The target is a MIP18 family-like domain-containing protein.

Target sequence: MVTEEKIRAALKECYDPEIPVNIVDLGLIYDIRIDGDNVEVDMTLTAPGCPMHVPMSEDARQKIEAIDGVKSAKVNVVWDPPWSPERLSSDAKKALGFGA

Starting antibody Fv, numbered sequentially along each chain: VH: QVQLVQSGAEVKKPGASVKVSCKASGYTSTLAVINWMRQAPGQGLEWMGWIVDGYNKTTYADKFQGRVTFTLDTSISTAYMELSRLRSDDTAVYYCARYHLFLGALLYWGQGTLVTVSS VL: DVVMTQSPLSLPVTLGQPASISCRSSQSHLETNEPASLHWYLQKPGQSPQLLIYLISNRLSGVPDRFSGSGSGTDFTLKISRVEAEDVGVYYCMQGLQGLFTFGQGTKLEIK

Structure prediction before any mutation:
Amino acid sequence: MVTEEKIRAALKECYDPEIPVNIVDLGLIYDIRIDGDNVEVDMTLTAPGCPMHVPMSEDARQKIEAIDGVKSAKVNVVWDPPWSPERLSSDAKKALGFGA
Amino acid sequence: QVQLVQSGAEVKKPGASVKVSCKASGYTSTLAVINWMRQAPGQGLEWMGWIVDGYNKTTYADKFQGRVTFTLDTSISTAYMELSRLRSDDTAVYYCARYHLFLGALLYWGQGTLVTVSS
Amino acid sequence: DVVMTQSPLSLPVTLGQPASISCRSSQSHLETNEPASLHWYLQKPGQSPQLLIYLISNRLSGVPDRFSGSGSGTDFTLKISRVEAEDVGVYYCMQGLQGLFTFGQGTKLEIK
């Protein structure tokens, strides 16, 4: 059975090349929608103009499609609301020095 | 604090190739996204493209497509730009710069490498 | 390809007076859902470029508050409220759009 927990676990395998923090802990995942075996994810980037737009969204899509029971995945890059550092997980904030 | 240190000046003949290095060091030595620019004498900055550490992905500006190659050696935190079939109008200072994920801009710049192409 | 057009290309300014530099993009960020990624750099004589303003209007830490950026659509402006001698150099705008970067031609600021 496809669950949000399994989708988040797969997305935690997607990393930012500058900082070894996964895209879930970076707070880039805005929404996960499951319709049977079809998954749709809204994700953002920390800044517009990012060269990582295509590589990261394609990496995320492929990892979700690799989950047993998923027939299709779609990853939308969205910009509203704008990302902010408050979206970082506690572990990511510590690793990046935002608590300092 | 990221520091980018580039290889030294080079003099080349037309038709040759040049390979400029850009080594990252400091607080984090990861390359992340390295951009390459050049600046001909008395001219403005010109973006050449970027390479992404970890995704084996490159993009080249159309003007340089087919003549430029970006590579990485992550074991020594070094990016390379190789420009082939050099012409006299390739004489320029070549810069590497690291994209900053949170600013969306090129925050850290190398000191520049002068490449002179003359017969 | 996006073309960034700066004006003026040469900007002599009296010390202590304001300066304004314009940057126009051939392509609007409003034509995509991607927000504007427009930045300003200063290249002081003999130095590498350095970032001043990122994402239209945000000053990098350590940049004096006499520098400000503004704009939307295709038109962006860098303003210096009171020019100081240390402000001499060439100013570049740079647009990022869908992972492609383009510099303006540069504006050389000089004290007259």

All structures, gains, losses and ties described here were computed rather than measured.

Round 1 made the heavy-chain changes T30N/L101I. T30, in CDR-H1, had hydrogen-bonded to the backbone of target E18. L101, in CDR-H3, had rested against target D16 and T46, with backbone hydrogen bonds to E18 and T46. Benchmarked against the starting design, the variant ranked higher for predicted binding and became the running best. N30 bonded to the backbone of target P17 instead, while I101 lay against target I19 and kept the bond to T46. Isoleucine may have suited its hydrophobic neighbor, but neither change was tested alone.

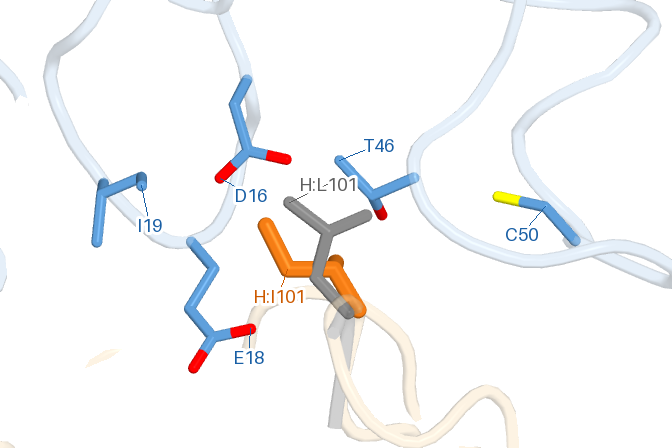
Heavy-chain L101I, with the old side chain in gray, the new one in orange, and target D16, E18, I19, T46 and C50 in blue. Throughout, dashed lines are the polar contacts of just the one model drawn; the discussion ignores those that don't recur across predictions.

Round 2 tried light-chain G96D in CDR-L3, where the glycine had only grazed target G49. As modeled, the change appeared to impair binding severely, and it was dropped. The complex could not be placed reliably, so the new contacts were unknown. A charged side chain may have been hard to accommodate so near the target's backbone.

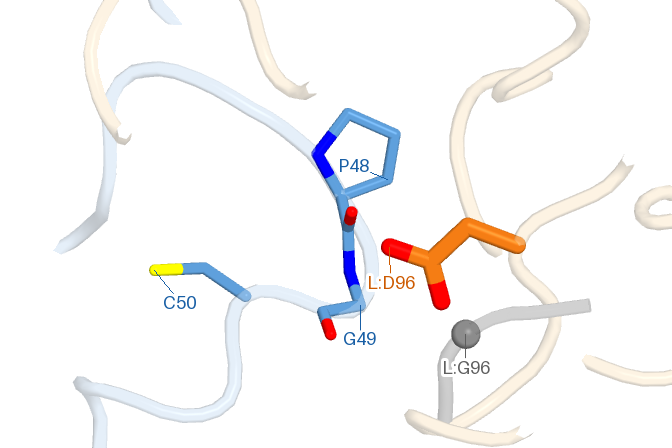
Light-chain G96D beside target P48, G49 and C50.

Round 3 combined heavy-chain A32N/K57F. A32, in CDR-H1, had touched target E18, and K57, in CDR-H2, had touched target P55. The variant was predicted to bind about as well as the running best and was not kept. N32 hydrogen-bonded to the backbone of target P17 and E18, and F57 still met P55. However, heavy-chain R98 lost its salt bridge to target E18, and heavy-chain V33 lost contact with target P51. The gains and losses may have canceled.

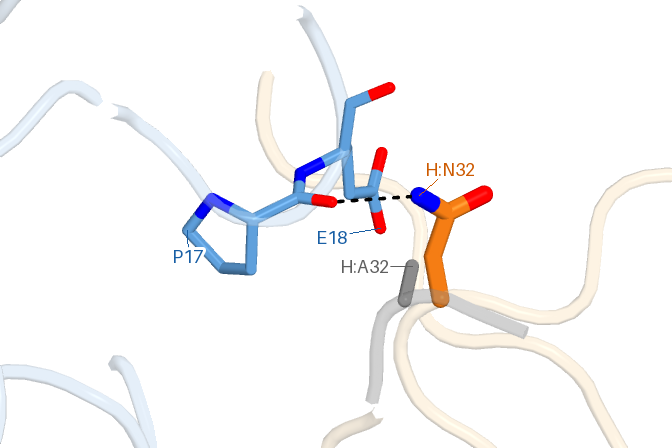
Heavy-chain A32N with target P17 and E18.

Round 4 tested heavy-chain Y55R in CDR-H2. The tyrosine had hydrogen-bonded to the backbone of target Y15 and lain across P17, M52, P55 and D59. Against the running best, the variant ranked lower for predicted binding and was set aside. R55 formed a salt bridge with target D59 but otherwise touched only P55, and the bridge from heavy-chain R98 to target E18 disappeared. The new charge pair apparently could not replace the aromatic ring's broad packing.

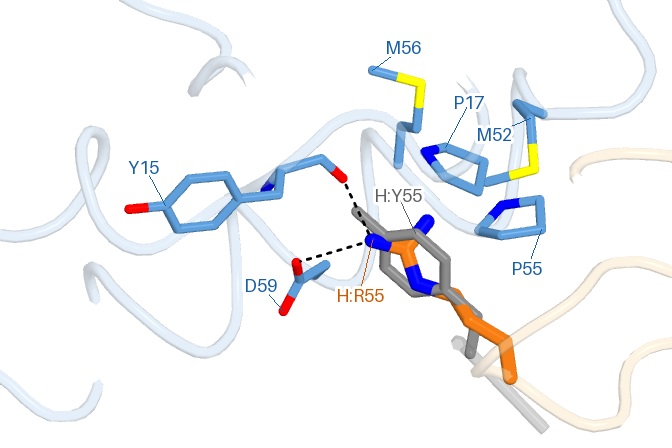
Heavy-chain Y55R among target Y15, P17, M52, P55, M56 and D59.

Round 5 paired heavy-chain V52A/R98P. V52, in CDR-H2, had touched target M52, and R98, in CDR-H3, had made the salt bridge with target E18. In the model, the pair appeared to leave binding about the same, and the running best stood. A52 still reached target M52, P98 had no consistent contact, and heavy-chain A32 picked up target P17. This suggested that the salt bridge was dispensable, although compensation could not be excluded.

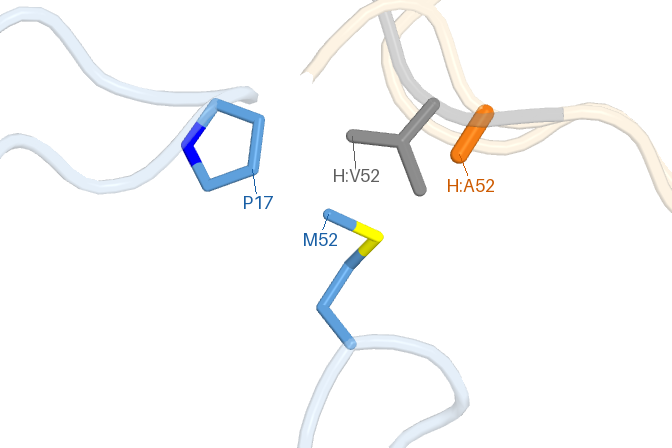
Heavy-chain V52A with target P17 and M52.

Round 6 made heavy-chain L103I in CDR-H3, where the leucine had just brushed target A47. The variant was predicted to bind the target better and became the running best. I103 made no lasting contact with the target, and heavy-chain F102 lost its contact with target I19. The contacts did not explain the gain.

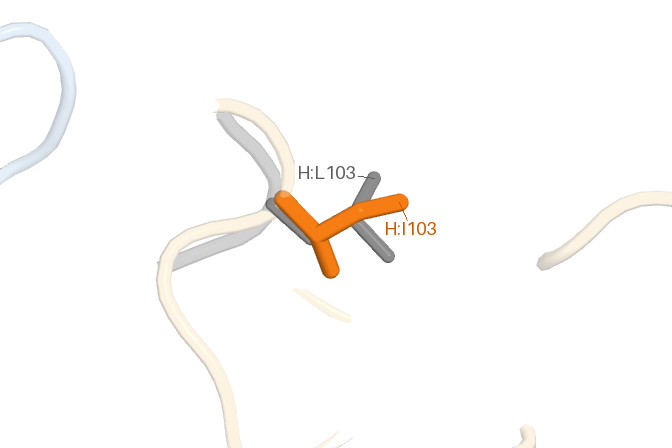
Heavy-chain L103I, with no target residue near enough to be drawn.

Round 7 tried heavy-chain H100N, also in CDR-H3. The histidine had made only marginal contact with target E18. Benchmarked against the running best, the variant ranked about equally for predicted binding and was not carried forward. N100 hydrogen-bonded to target E18, and heavy-chain F102 regained target I19. The new bond may have done little more than replace bonds to water.

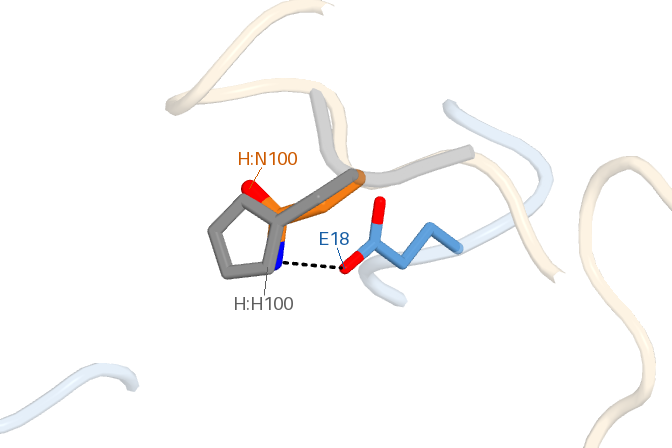
Heavy-chain H100N beside target E18.

Round 8 tested heavy-chain A32G, removing the methyl group from a residue that had leaned on target E18. The modeled change appeared to enhance binding and joined the running best. G32 formed a backbone-to-backbone hydrogen bond with target P17. Heavy-chain R98 settled against target E18 and bonded to its backbone, while heavy-chain N30 lost a bond it had by then formed there. Heavy-chain F102 also reached target I19. Glycine's small size and flexibility probably let the loops fit together more closely.

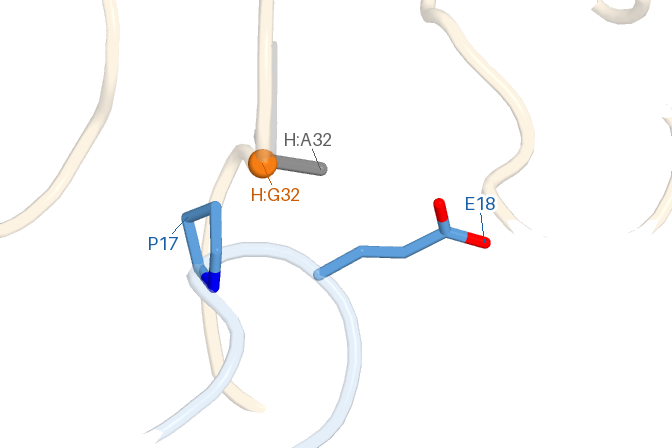
Heavy-chain A32G with target P17 and E18.

Round 9 made light-chain P35L in CDR-L1, where the proline had sat against target P48 and W79. The variant was predicted to bind the target far worse and was discarded. No dependable structure of the complex emerged. Proline's rigid ring may have both shaped the loop and fitted the target's rings in a way leucine could not.

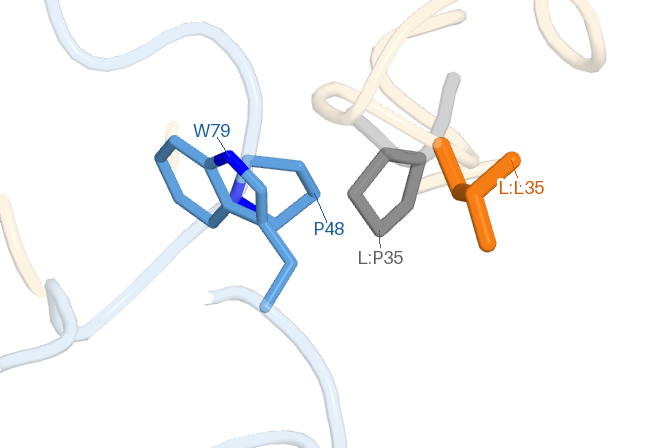
Light-chain P35L with target P48 and W79.

Round 10 tried heavy-chain G32W, replacing the glycine whose backbone had bonded to that of target P17. Compared with the running best, the variant ranked far lower for predicted binding, so glycine stayed. W32 touched target P17 and E18 and bonded to the E18 backbone. Heavy-chain R98 lost its hold on target E18, however, and light-chain F101 came away from target P51. The bulky ring probably made its own contacts at the expense of the wider fit.

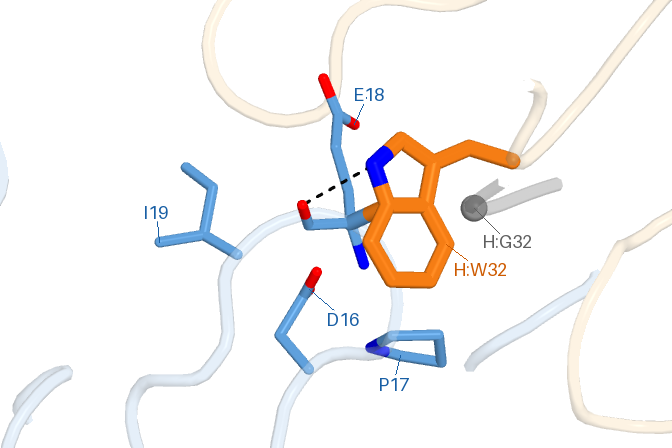
Heavy-chain G32W beside target D16, P17, E18 and I19.

Round 11 tested heavy-chain V52I. In the running best, this valine had touched target P17 and M52. As modeled, the change appeared to enhance binding, and it was kept. I52 retained those contacts and also reached target P51. Its extra carbon probably filled this hydrophobic patch more fully, although the tie for V52A/R98P suggested that size here was not the only factor.

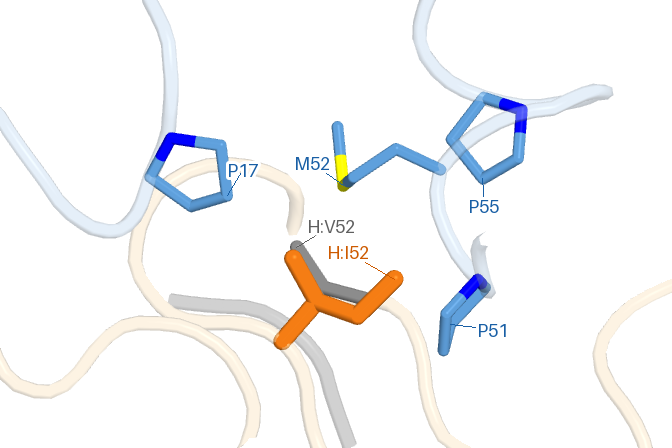
Heavy-chain V52I among target P17, P51, M52 and P55.

Round 12 made light-chain P35Q, at the proline that had rested on target P48 and W79. The variant was predicted to bind worse and was not kept. Q35 found no stable partner on the target. Hydrogen bonds were also lost from light-chain E34 to target G49, heavy-chain G32 to target P17, and heavy-chain Y55 to target D59. A flexible, polar residue here may have unsettled the seating of both chains.

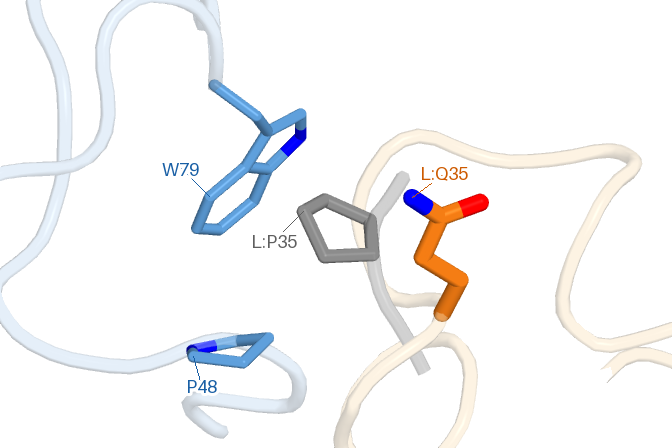
Light-chain P35Q with target P48 and W79.

Round 13 tried heavy-chain Y55R on the updated running best. Here the tyrosine had touched target M52, P55 and D59, and had hydrogen-bonded to D59 and the Y15 backbone. Benchmarked against that design, the variant ranked lower for predicted binding and was dropped. R55 kept target Y15 and M52 and formed a salt bridge with D59, but left P55. Heavy-chain I52 picked up target P55 and heavy-chain N30 bonded to the target's E18 backbone, while heavy-chain G32 lost its bond to target P17. Again, this surface seemed to prefer the ring to a complementary charge.

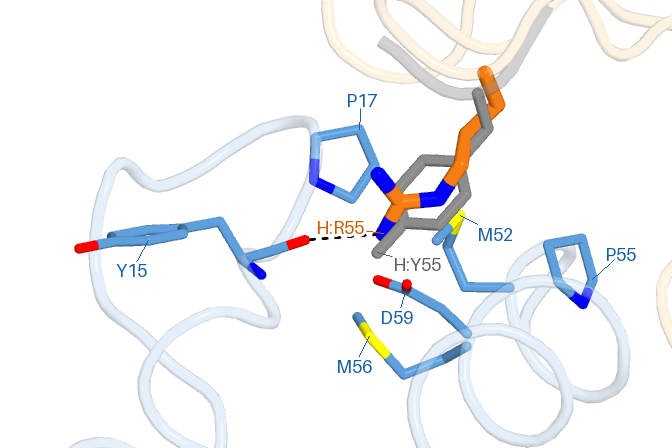
Heavy-chain Y55R with target Y15, P17, M52, P55, M56 and D59.

Round 14 combined heavy-chain G32D/light-chain E34Y. G32 had bonded to the backbone of target P17. E34, in CDR-L1, had lain against target P48 and W79 and bonded to the G49 backbone. Modeled together, the changes appeared to impair binding greatly, and neither was kept. The binder's position was too uncertain to read contacts from. An aspartate near the acidic target E18, or a bulky tyrosine beside target P48, could have been responsible.

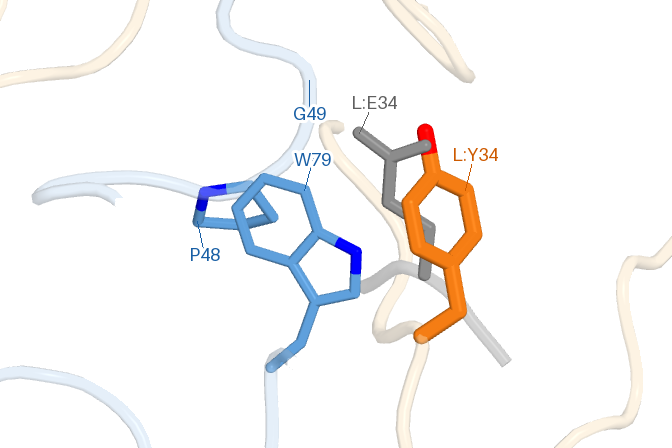
Light-chain E34Y with target P48, G49 and W79.

Round 15 tested light-chain P35V, putting a similarly sized residue where proline had met target P48 and W79. The variant was predicted to bind worse, and proline stayed. V35 held no consistent contact, although light-chain N33 now touched target W79. With leucine and glutamine also falling short, the ring itself seemed to matter more than size or hydrophobicity.

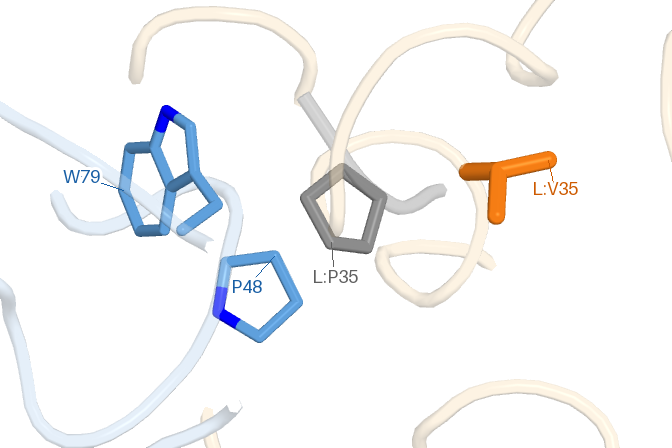
Light-chain P35V with target P48 and W79.

Round 16 made light-chain A36G in CDR-L1, where the alanine had lightly touched target P48. Against the running best, the variant ranked lower for predicted binding and was set aside. G36 touched target P48 just as lightly, so the contacts offered no explanation. Glycine may have loosened the loop.

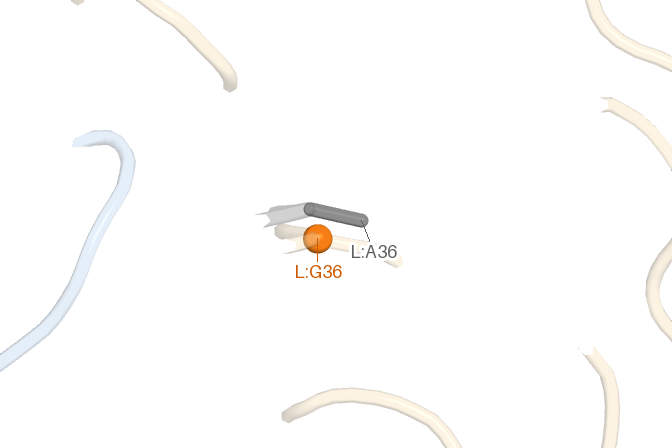
Light-chain A36G, with no target residue near enough to be drawn.

Round 17 tried heavy-chain G104M in CDR-H3, where the glycine had skimmed target A47 and P48. In the model, the change appeared to impair binding sharply, and it was rejected. No trustworthy arrangement of the complex was found. There may have been no room for methionine, or the loop may have needed glycine's backbone freedom.

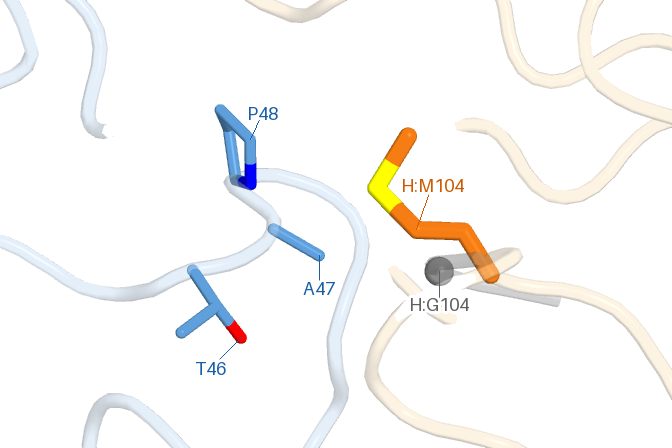
Heavy-chain G104M beside target T46, A47 and P48.

The best design overall carried heavy-chain T30N/A32G/V52I/L101I/L103I and an unchanged light chain. It ranked far above the start for predicted binding, and its interface was modeled with confidence.

Final sequence: VH: QVQLVQSGAEVKKPGASVKVSCKASGYTSNLGVINWMRQAPGQGLEWMGWIIDGYNKTTYADKFQGRVTFTLDTSISTAYMELSRLRSDDTAVYYCARYHIFIGALLYWGQGTLVTVSS VL: DVVMTQSPLSLPVTLGQPASISCRSSQSHLETNEPASLHWYLQKPGQSPQLLIYLISNRLSGVPDRFSGSGSGTDFTLKISRVEAEDVGVYYCMQGLQGLFTFGQGTKLEIK

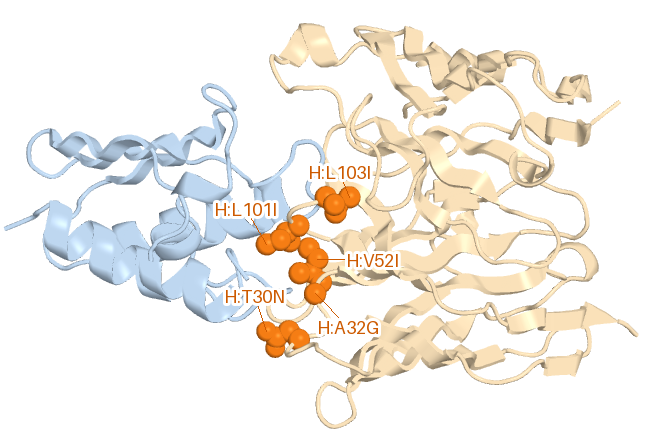
The whole final complex, with the target in pale blue, the binder in pale orange, and side chains that differ from the start as orange spheres.

The predictions favored close, largely hydrophobic packing on this target, supported by hydrogen bonds to the backbone of its loops. Around target P17, P51, M52 and P55, they preferred isoleucine at heavy-chain 52 and tyrosine at heavy-chain 55. Beside target P17 and E18, they preferred glycine at heavy-chain 32. At target P48 and W79, they favored proline at light-chain 35, with light-chain E34 and S37 bonding to the nearby target backbone.

Heavy-chain I101 and F102 covered target I19 and T46, with F102 extending to target W83, L96 and F98. Heavy-chain V33, W50 and Y99 met target P51, although they and F102 were never varied. Heavy-chain N30 and I101 were favored only as a pair, and heavy-chain I103 for no evident reason.

The predictions argued against arginine at heavy-chain 55, replacing light-chain P35, and glycine at light-chain 36. They weighed heavily against bulk at heavy-chain 32 or 104 and aspartate at light-chain 96. An added salt bridge or side-chain hydrogen bond was not in itself enough to improve predicted binding.